# Editing a minibinder against a Thermoproteaceae phosphatase

The target was a serine/threonine protein phosphatase from Thermoproteaceae.

Target sequence: MAHERGRCSGQSLLQRLSPIQADVTVKLTQRLVAVDLKELFREAAAKFAEGGLVLDIREKELVIVGDLHGDRDTLDIILEKWGNKKLLFLGDYVDRGRHGLEVLKTVVGLYLEGRAYVLRGNHESPLMNEDGGFIDELCLLKRLPNCAELYGEIEKMFARMPLAAKINDVLLAVHGGVPLKEPSMEPAALEELKAVRGDLTLPEDPLAFQALWNDPCDCESYMPSPRGPGIWLYGRRPTAEFLKREGLKGIVRGHLYVEQGFVRHNSVVYTIFSSKAGPYRAVRPKIGIYSGDILAIKDVYTDDTLAEIKI

Starting minibinder: MTLSEENQDKAREKLRRIKRRNPNLTPEQMKRAVARAFYRVFDDPPVSADSPEYEQFLEFQEQLFEEFG

Predicted complex (target, then binder):
Amino acid sequence: MAHERGRCSGQSLLQRLSPIQADVTVKLTQRLVAVDLKELFREAAAKFAEGGLVLDIREKELVIVGDLHGDRDTLDIILEKWGNKKLLFLGDYVDRGRHGLEVLKTVVGLYLEGRAYVLRGNHESPLMNEDGGFIDELCLLKRLPNCAELYGEIEKMFARMPLAAKINDVLLAVHGGVPLKEPSMEPAALEELKAVRGDLTLPEDPLAFQALWNDPCDCESYMPSPRGPGIWLYGRRPTAEFLKREGLKGIVRGHLYVEQGFVRHNSVVYTIFSSKAGPYRAVRPKIGIYSGDILAIKDVYTDDTLAEIKI
Amino acid sequence: MTLSEENQDKAREKLRRIKRRNPNLTPEQMKRAVARAFYRVFDDPPVSADSPEYEQFLEFQEQLFEEFG
């Protein structure tokens, strides 16, 4: 992410260059290279803490990005093609691929610049990072000094990331899906997710946990998840009940890898997967472009449109 | 992902270590410990309810809870 330096006048910089016209943004990119990583993640953690657990997004156009899992190359292509637009990242920035830190720095940087909204995935958690590759990336592959202290700041930031977003009062965005409240198994309201007061580290709170871990199913009601206990597959009925209660028309999410990088469930739930790193080499990564009432699914590498979905 | 013998052994070893270090876990704490071991070892399982692997994963989850709960 290095860039050729300009002079340190803010007026001079704005007058001579667009932030994207040269090789890289002159001042901001060079500042990010020079900035202490711990300071970056502390700043982001503070900003996430102010924003709450469920975002209310109002945007004319939004580029929606699924799981990245340390896929720096795919992220670079996404930003080259669509990075001048407002982005929404659905989670899972780290683990599996080898460039989780680079992906995380980039996504957090865009967030701090006001260019992206950033949701938590199930891999933004010490639960998964111990064996998922990210801690080993920091401490064994990159051999960062004081990597445990750096990871401690990242862990604190993860716990403060939002769990979900409403987009234009039309779509829910979430990494996993609709939480189901035991024992009734009724879908949780967004108000209940906003009001979560439980531990968010792993997260231990069952509604927060399910928001990050649940998947849709081709089933009427719900089923236990093969991902493990406390995780559910949510079917047609709880999906429809949730959407009707919240006044929404659909759910966009990540969490499930699929070779085509996109799959539609139960007519109204849309999975986007944006990584081909590590175990995902066969994936053809996708992103969504949501504008007006259309969600367009774009192939990251070919720029082909796989689908245009009227919401 | 499959329920390989190696992965089943990894999950059991993690749980044995947790139980040795924490002999007074409540049932709810032990349920969370079983779940944690499972999530870490069997990431990205097939989520289709139609697959034969679906039932195998559920059976293994129950086996771990019964063994360690």

Every structure and every change in binding described here came from prediction, not measurement.

1. The edit V47A, in the binder's loop between helices 2 and 3, made no clear difference in silico, so the starting design remained the reference. Valine had rested against target L256, whereas alanine met target R227 in a shifted pose. Binder R40 lost its salt bridge to target E130, but binder K14 formed one, and binder R32 reached target L202 and P203. These gains and losses may have balanced out.

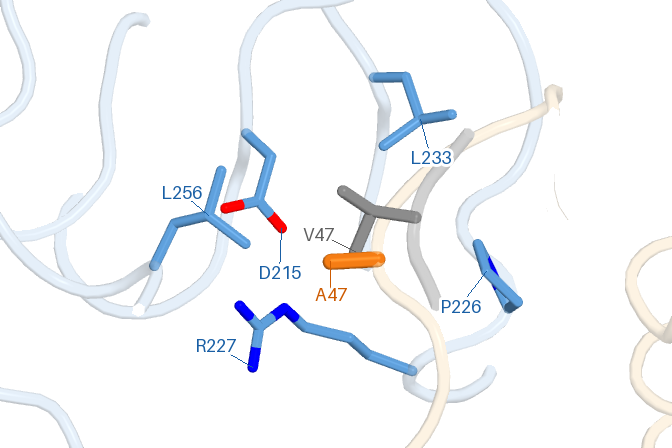
V47A near target R227 and L256, with the old side chain in gray, the new one in orange and target residues in blue. Here and below, any dashes link polar atoms that lie close in one sampled model; the text counts only contacts that most of the models share.

2. A35F, in binder helix 2, was disfavored by the calculation. Alanine had touched target P229, while the phenyl ring reached target L127, M128, W213, R227 and I231. Binder Y39 already used much of that surface and now lost target I231, and binder R40 lost its hydrogen bond to the target L127 backbone. The ring may have won its contacts by crowding its neighbors.

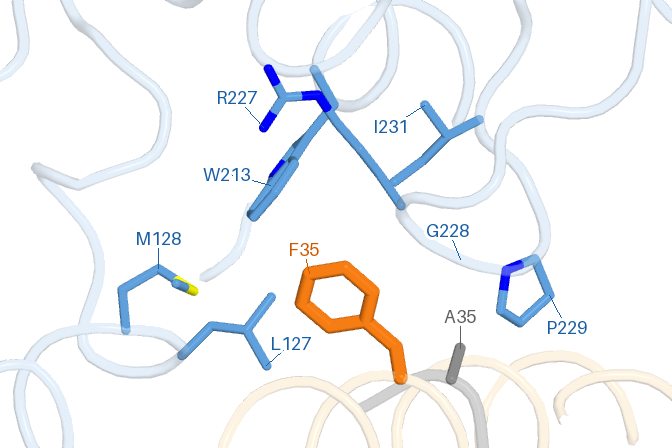
A35F among target L127, M128, W213, R227, P229 and I231.

3. R40N, also in helix 2, performed about as well as the reference in silico. Asparagine kept the hydrogen bond to the target L127 backbone and the contact with target D131, but gave up the salt bridge to target E130. That charge pair seemed dispensable, although a new one between binder D43 and target R227 may have compensated.

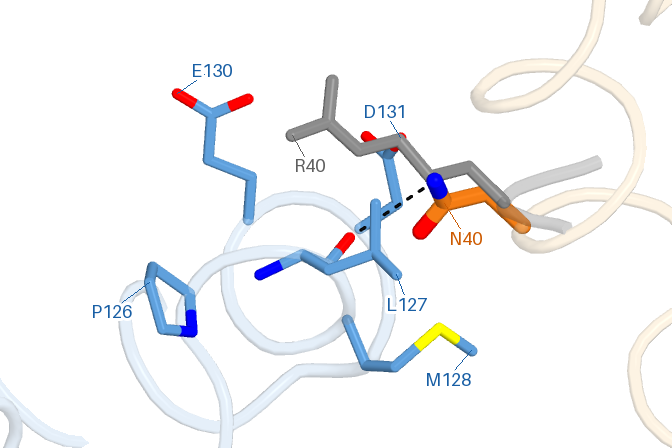
R40N beside target L127, E130 and D131.

4. A variant combining Y39F in helix 2 with P45V and P46Q in the following loop underperformed in silico. Without its hydroxyl, residue 39 could not hydrogen-bond to the target P229 backbone, and its broad footprint gave way to contacts with target M128 and W213. Binder V45 lost proline's hold on target P226 and R227, while Q46 found target L256 and Y257. The pose moved as well, and no single edit could be assigned the blame.

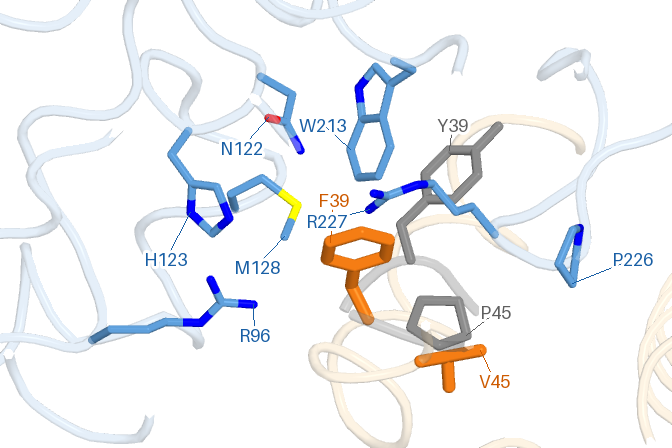
Y39F and P45V with target M128, W213, P226 and R227.

5. The calculation disfavored the loop edit V47W. Tryptophan lay against target P226 in place of valine's partner, L256. Binder Y39 lost target I231, and binder R40 lost its polar links to target L127 and E130. Those same losses had been tolerated with V47A, so they did not explain the outcome alone. The bulky ring may simply have been harder for the loop to accommodate.

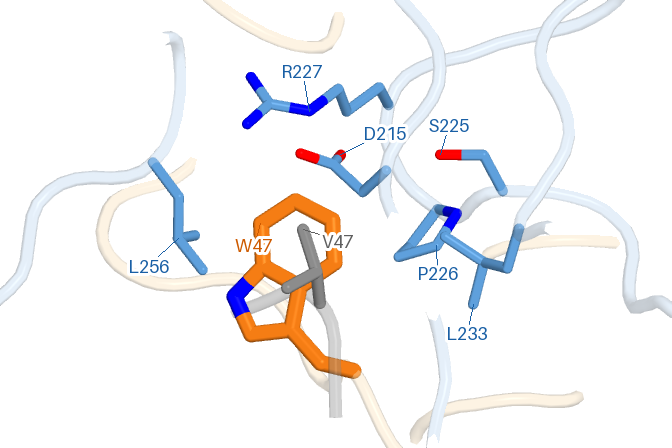
V47W near target D215, P226, R227 and L256.

6. A35S, in helix 2, left predicted binding essentially unchanged. Serine touched target P229 just as alanine had. Elsewhere, binder D43 gained a hydrogen bond to target N122, and binder Q61 lost one to the target S225 backbone. Taken with A35F, this suggested that small size mattered more than polarity at position 35.

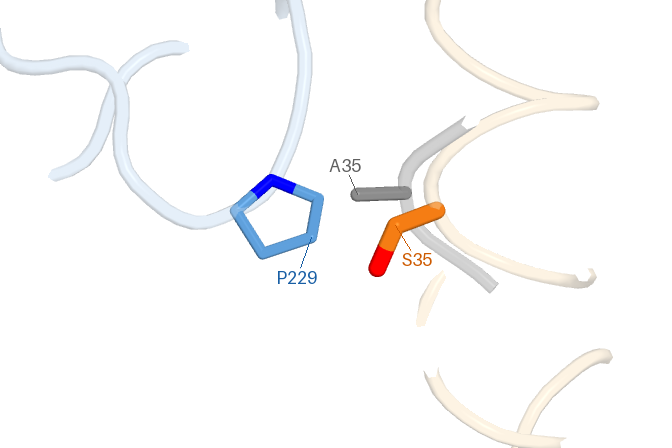
A35S next to target P229.

7. K31Q, in helix 2, was favored by the calculation, and this variant became the reference. Lysine had only grazed target P229, and glutamine made no lasting contact, so the site itself offered little explanation. Farther away, binder D43 gained a salt bridge to target R227, but that bridge had also appeared with R40N without a benefit. Removing a positive charge may have helped indirectly.

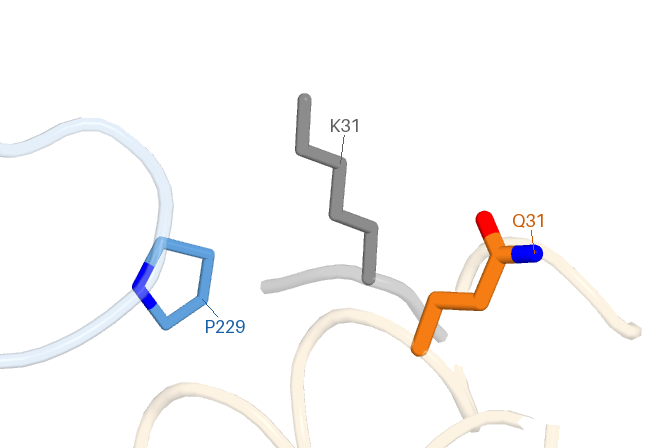
K31Q shown with target P229.

8. Together, R36H in helix 2, P46A in the loop and Q61M in helix 3 underperformed the reference by a wide margin in silico. Histidine added target M128 and W213 to the existing L127 contact, while A46 stayed clear of the target. Methionine lay against target G228 and P229, but glutamine's hydrogen bond to the target S225 backbone was gone. The pose shifted, separating binder A35, F38 and Y39 from target P229, G228 and L127, respectively. Unseating helix 2 could account for the drop, though which edit caused it was unresolved.

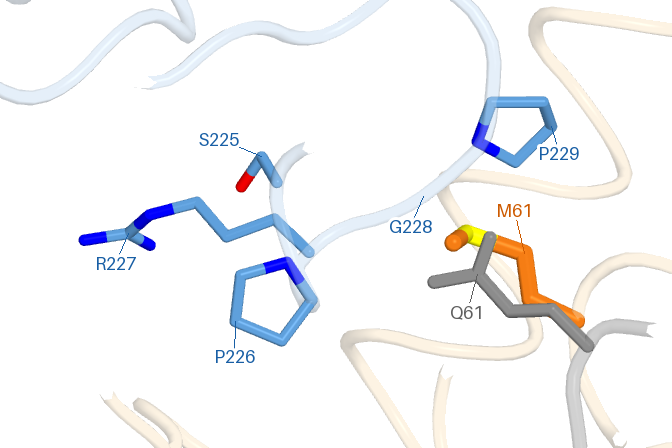
Q61M beside the target loop from S225 to P229.

9. The loop edits P45I, V47A and A49P came out level with the reference in the calculation. Isoleucine retained target P226 and R227, and the new proline retained target M223. Valine, which in this reference touched target D215, P226 and L256, gave way to an alanine touching only D215. The loop appeared to accept other modestly sized nonpolar side chains when they covered much the same surface.

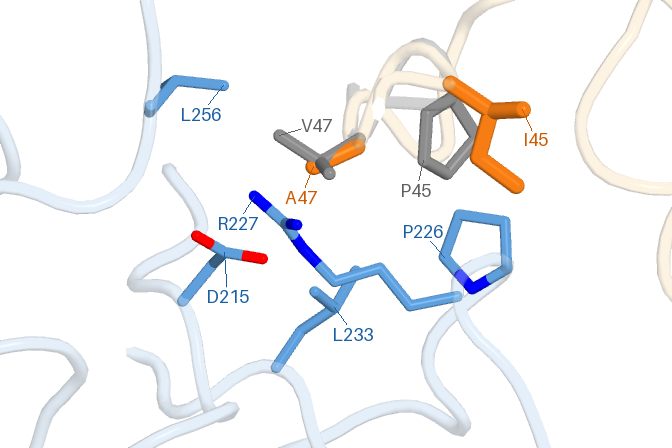
V47A and P45I with target D215, P226, R227 and L256.

10. D43G, in the loop just after helix 2, outperformed the reference in silico and was carried forward with K31Q. Aspartate had formed salt bridges to target R96 and R227 and a hydrogen bond to target H123, whereas glycine had no stable partner. The binder settled into a different pose, with its R21 pairing with target E130 and its Q29 hydrogen-bonding to target E204, while its A35 and F38 lost contacts. Glycine's small size and flexible backbone may have allowed a better overall fit, even at the price of a well-connected side chain.

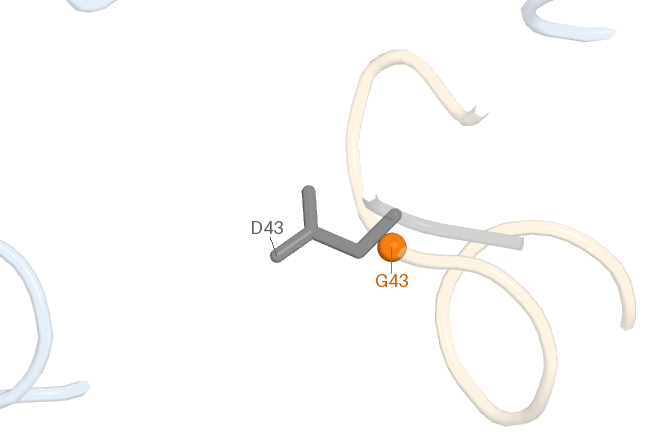
D43G, with the old binder laid onto the new pose and no target residue close enough to be drawn.

11. Y39E and R40H in helix 2, with F65M in helix 3, were favored by the calculation, and all three joined the reference. In the pose adopted after D43G, binder Y39 had sat by target R96, H123 and M128. Glutamate there made a salt bridge to R96 and a hydrogen bond to H123, much as binder D43 once had. Histidine kept arginine's contact with target D131, and the flexible methionine reached target P229, where phenylalanine had made no consistent contact. Both the restored charge pair and the new nonpolar contact were plausible contributors, but neither was tested alone.

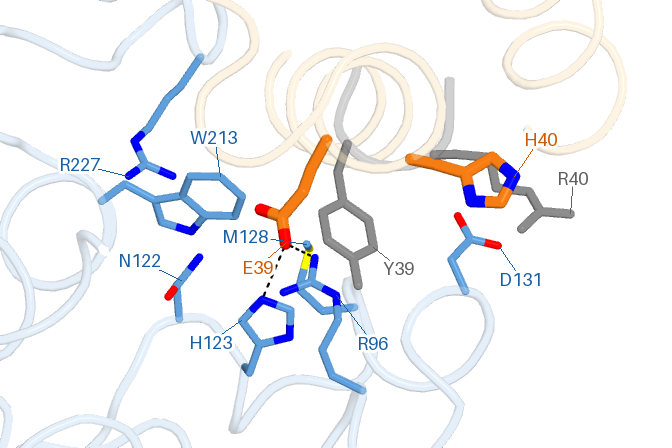
Y39E and R40H among target R96, H123, M128 and D131.

12. R36A, in helix 2, was neutral in the calculation and was not kept. Alanine still touched target L127 but gave up arginine's salt bridges to target E130 and D131. Meanwhile, binder E39 gained a salt bridge to target R227, and binder Q61 a hydrogen bond to the target P226 backbone. As with R40N, a charge pair at this acidic patch seemed replaceable, perhaps because water competes well for surface charges.

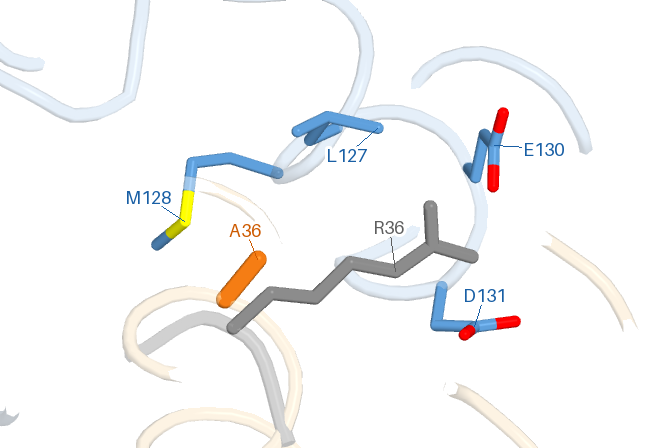
R36A facing target L127, M128, E130 and D131.

13. A variant with N22Y in the loop after helix 1, R36A in helix 2 and V47P in the next loop roughly matched the reference in silico. Tyrosine gave position 22 a new contact with target L127, alanine again lacked the salt bridges, and proline preserved valine's contact with target P226. Binder K14 gained hydrogen bonds to the backbone of target E130 and D131, while binder R32 and H40 lost contacts. The interface seemed to have been redistributed with no net gain.

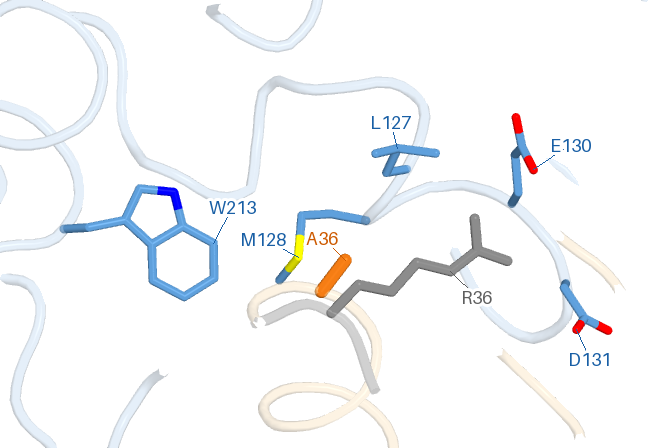
R36A with target L127, E130, D131 and W213.

14. The calculation neither favored nor disfavored R32A in helix 2. Arginine had stretched across target L127, L202, E204 and F209, hydrogen-bonding to the backbone of P203 and E204. Alanine kept only L202 and F209, while binder E28 picked up target E204. The nonpolar contact may have been the useful part of this position, or neighboring residues may have covered the loss.

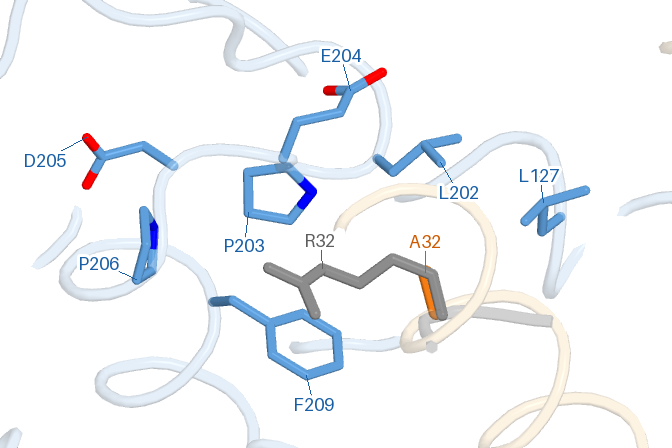
R32A near target L127, L202, P203, E204 and F209.

15. Y54I, in helix 3, underperformed in silico. Tyrosine had lain against target M223 and P226 and hydrogen-bonded to the target P224 backbone, while isoleucine kept only P226. Binder D44 also lost its salt bridge to target R227, and a new contact between binder F57 and target P226 apparently did not make up the difference. The site seemed to suit a flat ring tipped with a hydroxyl, which a shorter, branched side chain cannot imitate.

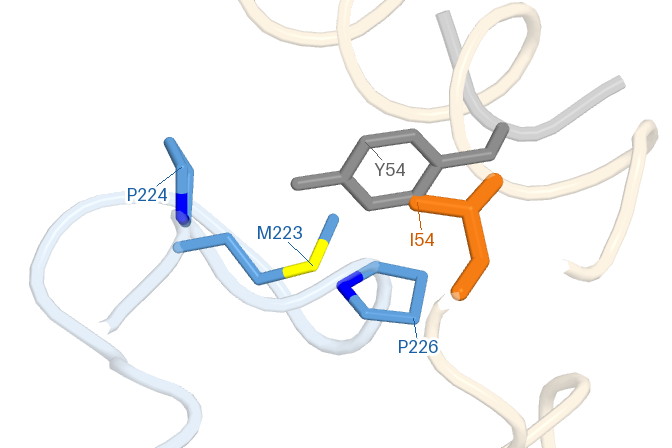
Y54I beside target M223, P224 and P226.

16. Combining R21K in helix 1, A33F in helix 2 and Y54I in helix 3 gave a variant that the calculation disfavored. Lysine did not maintain arginine's salt bridge to target E130, despite having the same charge. Phenylalanine made fuller contact with target L127 than alanine had, and isoleucine again lost target M223 and P224. Having underperformed alone, Y54I was a likely contributor, while the effects of the other edits could not be separated.

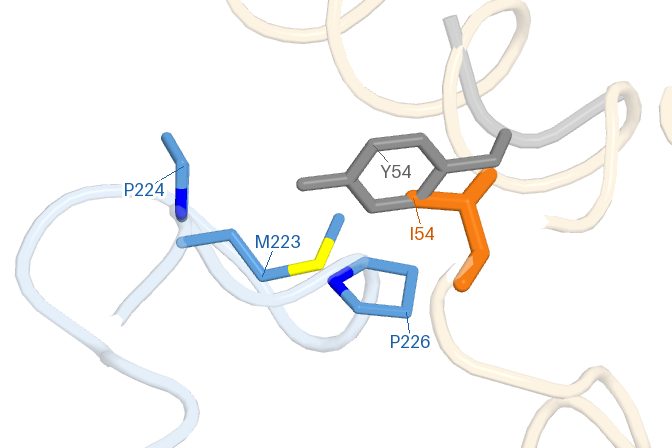
Y54I in the combined variant, with target M223, P224 and P226.

The best design overall was variant 11, carrying K31Q, Y39E, R40H, D43G and F65M. It far outperformed the starting design in silico, and its interface was predicted with confidence.

Final sequence: MTLSEENQDKAREKLRRIKRRNPNLTPEQMQRAVARAFEHVFGDPPVSADSPEYEQFLEFQEQLMEEFG

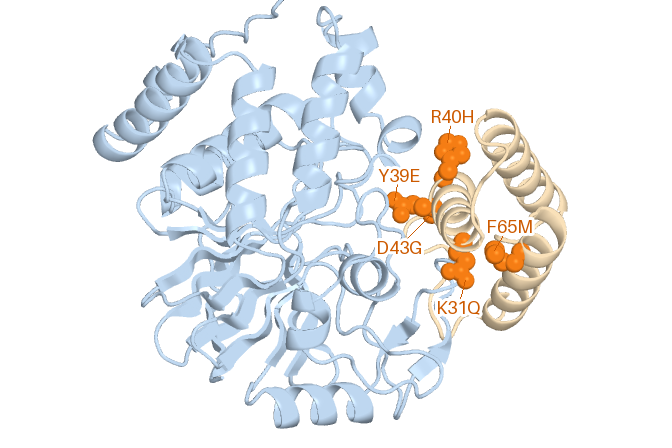
The whole final complex, with the target in pale blue, the binder in pale orange and the side chains that differ from the start as orange spheres.

The predictions favored a binder that offered acidic side chains to target R96 and R227. In the final model, binder E39 paired with target R96 and hydrogen-bonded to H123, while binder D44 bridged both arginines and hydrogen-bonded to target Y280. Glycine at binder position 43 and glutamine at 31 were each favored as single edits, apparently for indirect reasons. E39, H40 and M65 were favored only as a group.

Along the target loop from M223 to P229, the predictions favored close nonpolar contact backed by hydrogen bonds to the backbone. Tyrosine at binder position 54 had the clearest support. Binder Q61 supplied another such hydrogen bond, with F38, P45, L58 and M65 lining the same stretch. Binder K14, R21 and R36 met the acidic target residues E130 and D131, and binder R32 lay by target L202 and F209, although either R32 or R36 could become alanine at little predicted cost.

The edits to avoid, by these calculations, were large aromatic rings at binder positions 35 and 47, both tried in the earlier pose where small side chains were tolerated, and the exchange of Y54 for a side chain such as isoleucine that lacks its ring and hydroxyl.